Variants of a nanobody against toxin RelG

Target, the bacterial toxin RelG: MDNYELRWKRSALKELRRLPPAAVLKLVELAESLTANPYPNGCRKLSGTEHTYRLRAGDYRLVYQVINGRLIIEVVKVGHRKEVYR

Starting nanobody: EVQLLESGGGEVQPGGSLRLSCAASGFTLGSYLMSWYRQAPGKQREWVSYIIAAGFGLYAESVKGRFTISRDNAKNTLYLQMSSLRAEDTAVYYCAKNRRGAGGITTPESVDVWGQGTLVTVKP

Predicted structure:
Amino acid sequence: MDNYELRWKRSALKELRRLPPAAVLKLVELAESLTANPYPNGCRKLSGTEHTYRLRAGDYRLVYQVINGRLIIEVVKVGHRKEVYR
Amino acid sequence: EVQLLESGGGEVQPGGSLRLSCAASGFTLGSYLMSWYRQAPGKQREWVSYIIAAGFGLYAESVKGRFTISRDNAKNTLYLQMSSLRAEDTAVYYCAKNRRGAGGITTPESVDVWGQGTLVTVKP
């Protein structure tokens, strides 16, 4: 079975550029690992969605969609958990 | 067959510039995380930079602001523009294709395919 292709929404890339370098390294590493396993331990499906999931990396989170028919994972949002509570 | 072929190495004065190229064959370079590594004599191979499929590049602290990773998907070629070169940048530079799903992405263990290397010498 081929691994999933990883894509990033343009808005998610803009968010990534604003984060500290250490966070960027972790989030990119986490996103790349999804190509072998789109549903790792700790992923949480977002309420009211069919194919959107969230993972946490320390104080940061990564929100992604799984497009099964095309074997695509798309990162749609990244950010610090504090930014979520606004 | 997957192959990576580096070129562009050479001898340069401190403060000089070089552009390294890595021609890829047997796969679509733009679909993978691609990396540059380097190995100085008597040292371990160390990560220099990567570019993700989306085109976002990241750099080791020692080269940040001096090196720029880029690619040309139409030519299936990866580049490393090196500027403000220093004696400590002297090394064999390797183009690397990362395997998908690797747990670490800035270590040699994450690399699927290595190029042959190209030597960069910065004169003392």
């Amino acid at each position: 079975m081929d691994n999933y292709e990883l894509r990033w929404k343009r808005s998610a890339l803009k968010e990534l550029r604003r984060l500290p370098p250490a966070a960027v390294l972790k989030l990119v590493e986490l996103a790349e690992s999804l190509t072998a396993n789109p549903y790792p331990n700790g992923c949480r499906k977002l309420s009211g969605t069919e194919h959107t999931y969230r993972l946490r990396a320390g104080d940061y989170r990564l929100v992604y969609q799984v497009i099964n028919g095309r074997l695509i994972i798309e990162v749609v949002k990244v950010g610090h958990r504090k930014e979520v509570y606004r | 067959e997957v192959q990576l072929l580096e070129s562009g190495g050479g001898e340069v004065q401190p403060g000089g510039s070089l552009r390294l190229s890595c021609a890829a064959s047997g796969f679509t370079l733009g679909s993978y995380l691609m990396s540059w590594y380097r190995q100085a004599p008597g040292k371990q191979r160390e990560w220099v930079s990567y570019i993700i499929a989306a085109g976002f590049g990241l750099y080791a602290e020692s080269v940040k602001g001096r090196f720029t990773i880029s690619r040309d998907n139409a030519k299936n070629t990866l580049y490393l523009q090196m500027s403000s070169l220093r004696a400590e940048d002297t090394a064999v530079y390797y183009c690397a294709k990362n395997r998908r799903g690797a747990g670490g992405i800035t270590t040699p263990e994450s690399v699927d395919v290595w190029g042959q290397g190209t030597l960069v010498t910065v004169k003392p």

The site on RelG was mostly helical. It included hydrophobic Leu13, Leu16, Val24, Leu25 and Val28, charged Arg17, Glu29 and Glu32, and polar Thr35. Strand residues Glu5 and Trp8 and loop residues Asn3 and Tyr4 extended it. The binder met this surface through its three complementarity-determining regions, CDR1 to CDR3. Residues were numbered sequentially along each chain, not by an antibody scheme.

All structures and binding changes described here were computational predictions, not experimental observations. Each step mutated the baseline, meaning the best design up to that point, and was compared with it.

1. Gly103Asn added an amide side chain in CDR3, where the glycine only grazed target Glu29. Predicted binding was essentially unchanged, and the starting design remained the baseline. The asparagine made the same faint contact, suggesting that it lay too far out to contribute.

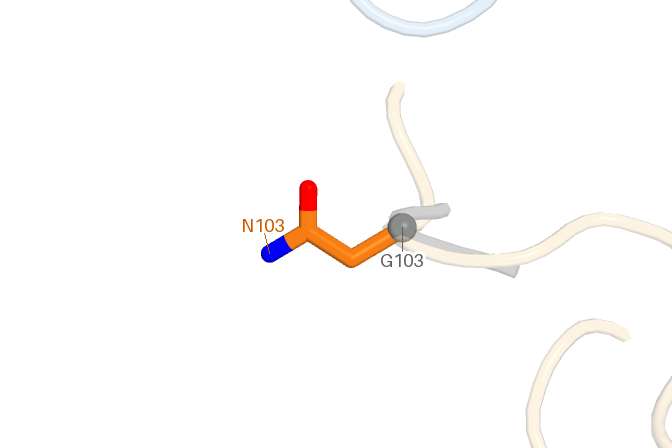
Gly103Asn, with the old residue in gray and the new in orange; target residues, otherwise blue, were too distant to be drawn. In every panel, a dashed line is a polar contact in that particular model; the text follows the consensus of the predictions, so the two can differ.

2. Gly103Asp put a negative charge at the same position, again replacing the glycine that brushed target Glu29. The prediction stayed about level, so the mutation was not kept. The aspartate found no lasting contact, and a new backbone hydrogen bond from binder Gly104 to Glu29 brought no evident net benefit.

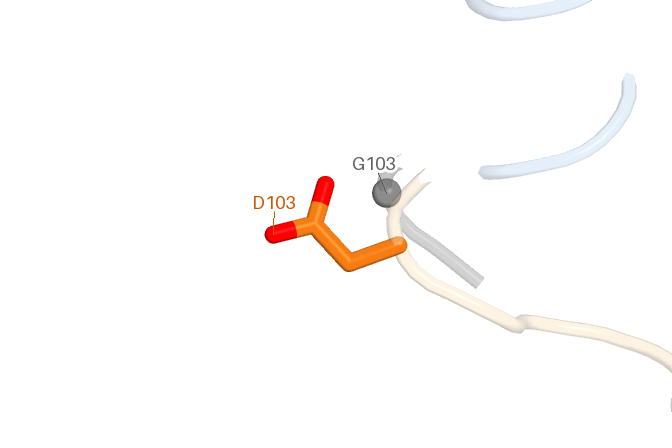
Gly103Asp, with no target residue near enough to be drawn.

3. Arg100Ser shortened a long, positively charged CDR3 residue that rested against target Asn3. Neither a gain nor a loss was predicted, and the baseline stood. Serine only skimmed target Thr35, so the arginine's contact was probably worth little.

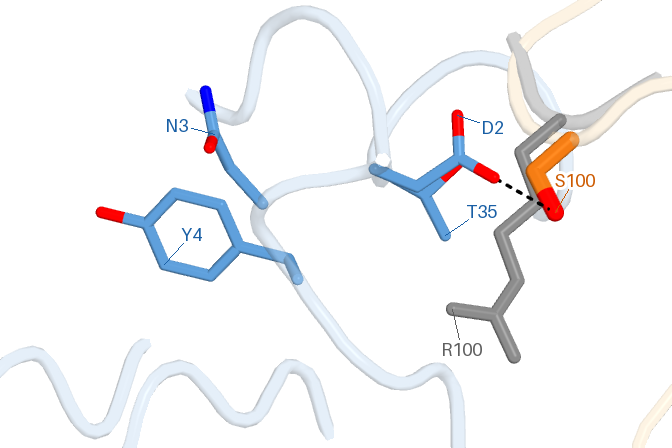
Arg100Ser beside target Asp2, Asn3, Tyr4 and Thr35.

4. Ile52Ala trimmed a CDR2 side chain that lay against target Trp8. The result was a predicted loss, and isoleucine stayed. This variant could not be placed reliably on RelG, leaving its contacts unknown. A methyl group was plausibly too small to cover the broad tryptophan ring.

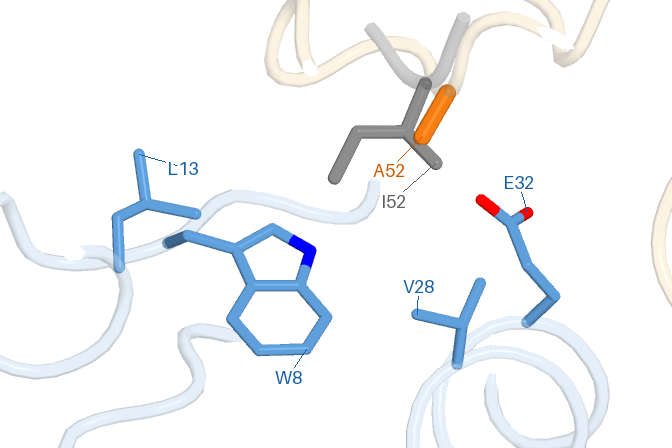
Ile52Ala among target Trp8, Leu13, Val28 and Glu32.

5. Gly101Gln replaced a CDR3 glycine whose backbone formed a hydrogen bond with target Thr35. Modelled binding hardly moved, and glycine was retained. In place of that bond, glutamine made glancing contacts with target Glu32, Ser33, Thr35 and Ala36, perhaps a roughly even trade.

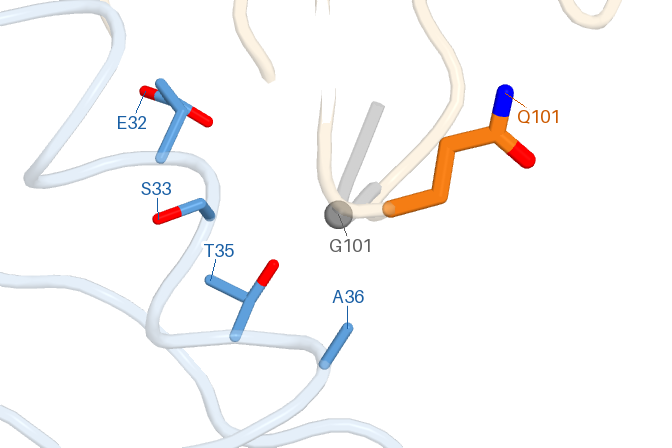
Gly101Gln near target Glu32, Ser33, Thr35 and Ala36.

6. Leu33Ile exchanged the CDR1 leucine packed against target Glu32 for its isomer. It produced a predicted loss and was dropped. Isoleucine still lay against Glu32, so the contacts did not explain the difference. Branching nearer the backbone may have suited the loop less well.

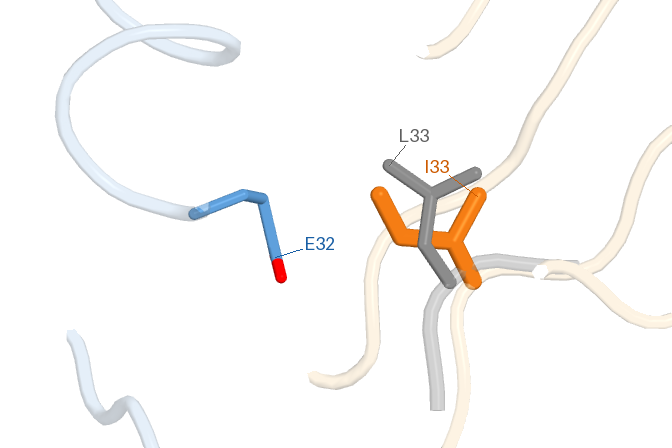
Leu33Ile next to target Glu32.

7. Leu33Asn swapped the same leucine, lying on target Glu32, for a smaller, polar residue. A predicted gain made this variant the baseline. Asparagine hydrogen-bonded to Glu32, a natural pairing of amide and carboxylate. Elsewhere, binder Leu58 moved from target Leu25 to Val28, binder Ile105 and Thr106 picked up Leu25, and binder Tyr50 lost both Leu25 and Val28. The benefit could have come from the bond, the smaller size or this repacking.

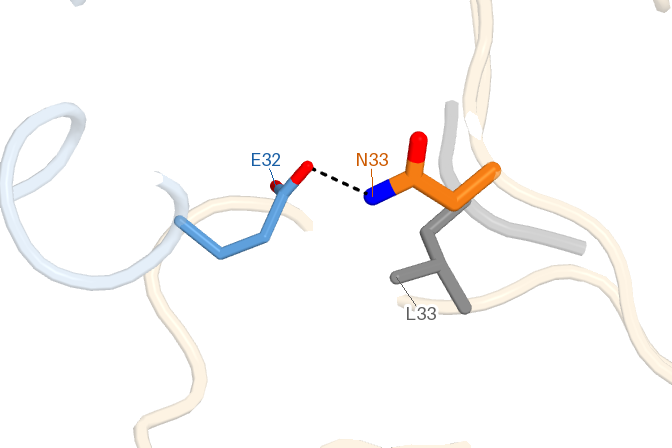
Leu33Asn next to target Glu32.

8. Arg100Lys kept the positive charge at a position that now only brushed target Thr35. The predicted effect was neutral, leaving the Asn33 baseline in place. Lysine made fleeting contact with target Met1 and Asn3, again suggesting that little depended on the arginine itself.

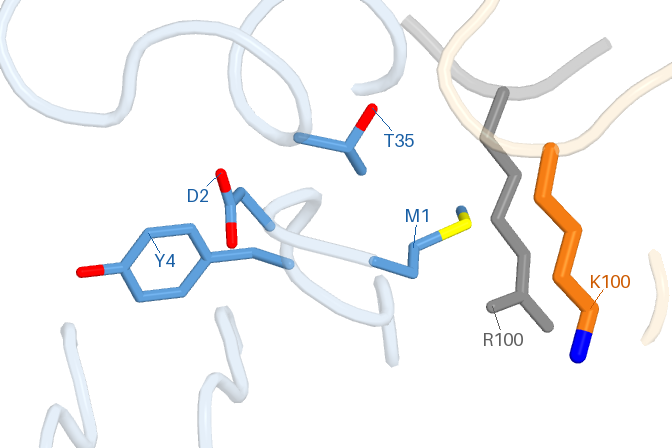
Arg100Lys with target Met1, Asp2, Tyr4 and Thr35.

9. Asn33Leu and Ile52Phe came together, replacing the asparagine bonded to target Glu32 and the isoleucine against target Trp8. The pair gave a predicted loss and was set aside. Leu33 rested on Glu32, while Phe52 reached Trp8, Leu16 and Val28. Binder Ala53 gained contact with target Leu13 and binder Gly101 a backbone bond with Glu32, but binder Leu58 left Val28 and binder Thr106 left Leu25. Leucine had already ranked below asparagine at position 33, so the loss could not be pinned on phenylalanine.

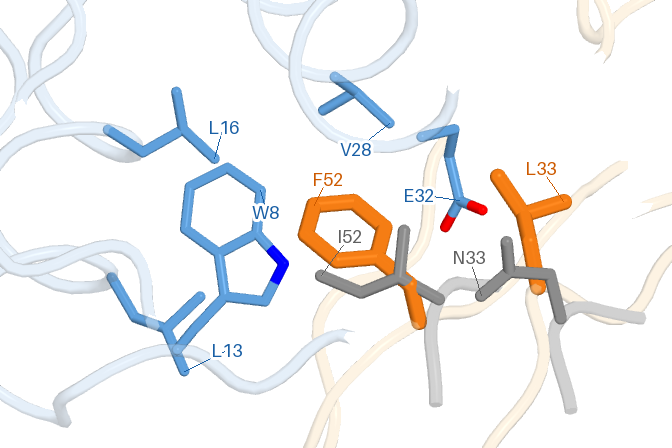
Ile52Phe and Asn33Leu with target Trp8, Leu13, Leu16, Val28 and Glu32.

10. Asn33Leu was next paired with Ala54Val, changing the asparagine bonded to target Glu32 and a CDR2 alanine that touched target Leu13. Together they yielded a predicted gain, and both entered the baseline. Leu33 again lay on Glu32, while Val54 had no stable target contact. Binder Tyr50 and Ile52 gained Val28, and Ile52 also reached Leu13, whereas binder Phe56 lost Val24 and binder Ile105 and Thr106 lost Leu25. Only Val54 distinguished this variant from the lower-ranked starting design, so it earned the credit. It may have acted indirectly, by adjusting how CDR2 sat on the hydrophobic surface.

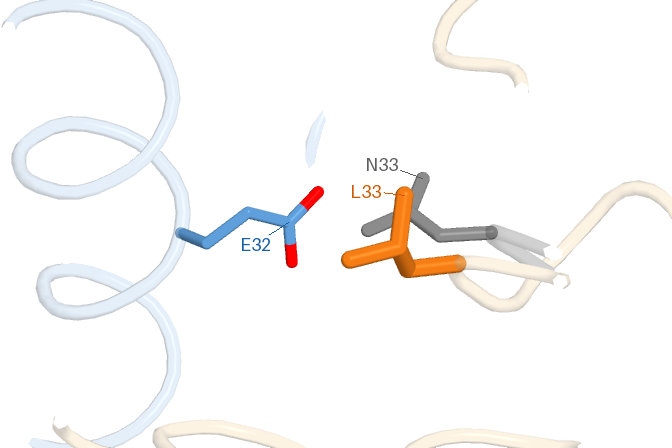
Asn33Leu beside target Glu32.

11. Ala53Asn and Phe56Val altered two CDR2 residues, an alanine touching target Leu13 and a phenylalanine spanning target Leu13, Leu16 and Arg17. A large predicted loss followed, and neither mutation was kept. No dependable bound arrangement emerged. Valine probably lacked the ring's reach, and an amide may have been costly to bury beside Leu13, but the two effects could not be separated.

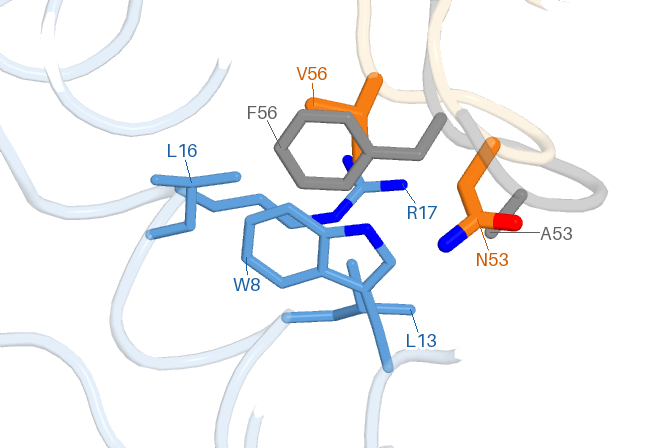
Phe56Val and Ala53Asn with target Trp8, Leu13, Leu16 and Arg17.

12. Leu33Pro put a cyclic residue in place of the CDR1 leucine against target Glu32. This brought a predicted gain, and Pro33 joined Val54 in the baseline. Proline kept the Glu32 contact, and binder Tyr50 now both packed against that glutamate and hydrogen-bonded to it. Binder Ile52 shifted from target Leu13 to Leu16, while binder Arg100 lost its packing against Thr35. The compact ring may have steadied CDR1 and left room for the tyrosine to engage Glu32.

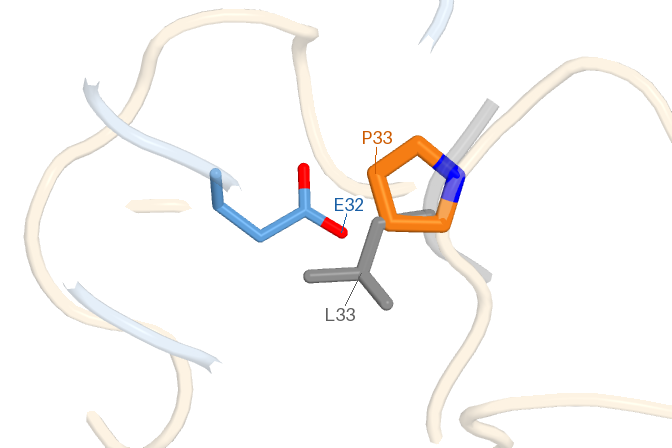
Leu33Pro beside target Glu32.

13. Ile105Asn made a CDR3 side chain polar with little change in size. The isoleucine had lain across target Leu25, Val28, Glu29 and Glu32, with its backbone hydrogen-bonded to Glu29. The predicted loss was large, and the baseline held. The variant's position on RelG was too uncertain to assign contacts. An amide, which pays a price for leaving water, was probably a poor partner for Leu25 and Val28.

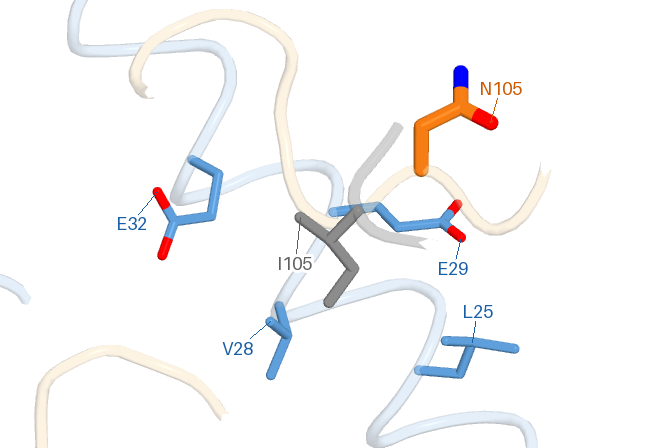
Ile105Asn with target Leu25, Val28, Glu29 and Glu32.

14. Leu58Trp enlarged a CDR2 residue nestled against target Val24, Leu25 and Val28. It caused a large predicted loss, so leucine remained. The complex could not be modelled with confidence. Both residues being hydrophobic, the likely problem was shape, with the rigid double ring too bulky for the space that leucine filled.

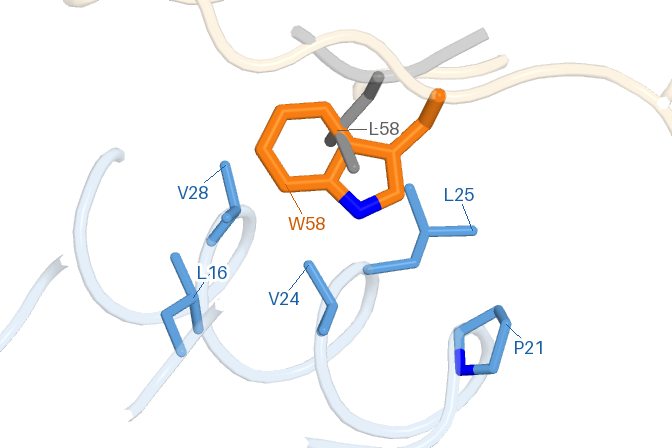
Leu58Trp among target Leu16, Pro21, Val24, Leu25 and Val28.

15. Arg100Tyr replaced an arginine that by now leaned on target Asn3 and Glu5 and made a backbone hydrogen bond to Asn3. A loss was predicted, and arginine was retained. Tyrosine settled against Asn3, Tyr4 and Thr35, without the bond or the Glu5 contact. Since serine and lysine had been tolerated on earlier baselines, the stiff ring may have mattered more than the missing charge.

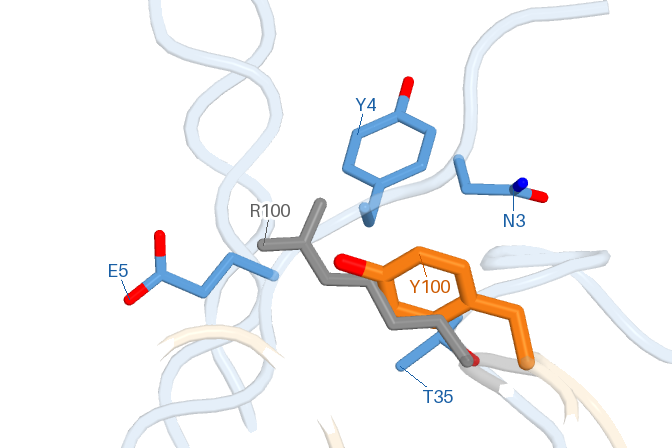
Arg100Tyr near target Asn3, Tyr4, Glu5 and Thr35.

16. Pro33His introduced a larger, polar ring where proline touched target Glu32. The outcome was a large predicted loss, and proline stayed. Histidine hydrogen-bonded to Glu32, but binder Tyr50 lost its packing against Val28 and Glu32, and binder Ile52 lost Leu16. A bond to Glu32 was therefore not enough. Across all the residues tried here, a compact fit that accommodated the neighbors seemed to matter more.

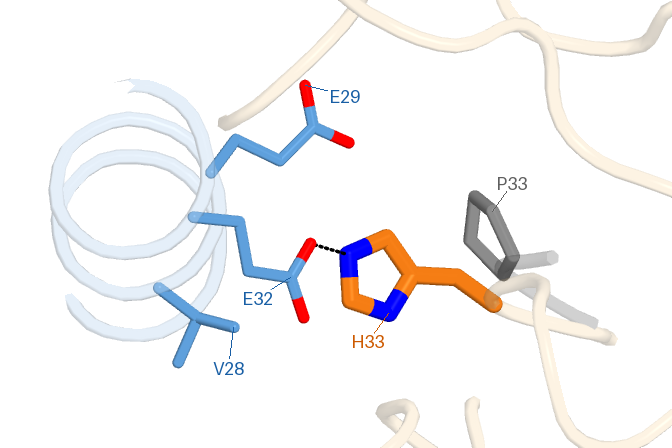
Pro33His with target Val28, Glu29 and Glu32, the old binder superimposed on the new pose.

The best design overall came from step 12 and differed from the start by Leu33Pro and Ala54Val. Its predicted gain over the start was large, although confidence in its modelled interface was only moderate.

Final nanobody: EVQLLESGGGEVQPGGSLRLSCAASGFTLGSYPMSWYRQAPGKQREWVSYIIAVGFGLYAESVKGRFTISRDNAKNTLYLQMSSLRAEDTAVYYCAKNRRGAGGITTPESVDVWGQGTLVTVKP

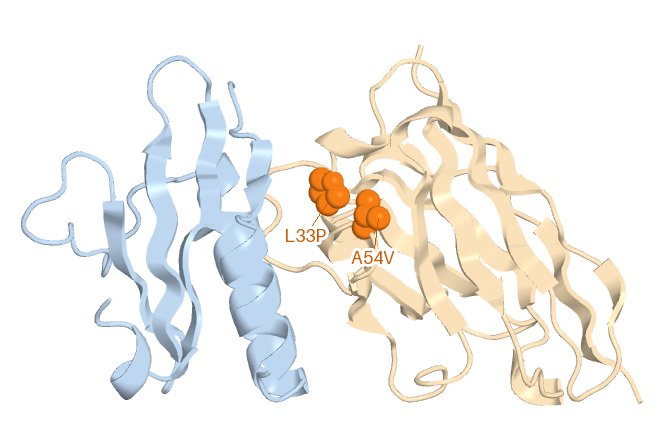
The whole final complex, with RelG in pale blue, the binder in pale orange and the side chains that differ from the start as orange spheres.

Overall, the predictions favored a binder that covered RelG's hydrophobic surface with nonpolar side chains of matching size. Binder Ile52 lay on target Trp8, Leu16 and Val28, binder Ala53 and Phe56 covered the area around Leu13, and binder Leu58 and Ile105 shared Leu25 and Val28. Polar contacts accompanied this core: binder Tyr50 bonded to target Glu32, and the backbones of binder Gly55, Arg100, Gly101 and Ile105 bonded to target Arg17, Asn3, Thr35 and Glu29, respectively.

On the binder, the predictions also preferred a compact residue at position 33, proline or asparagine, and valine over alanine at 54. Positions 101 and 103 tolerated the polar residues tried without benefiting, as did 100 with serine or lysine. The predictions argued against shrinking Ile52, making Ile105 polar, combining a polar residue at 53 with a smaller one at 56, placing isoleucine at 33, and introducing bulky aromatic rings at 33, 58 or 100.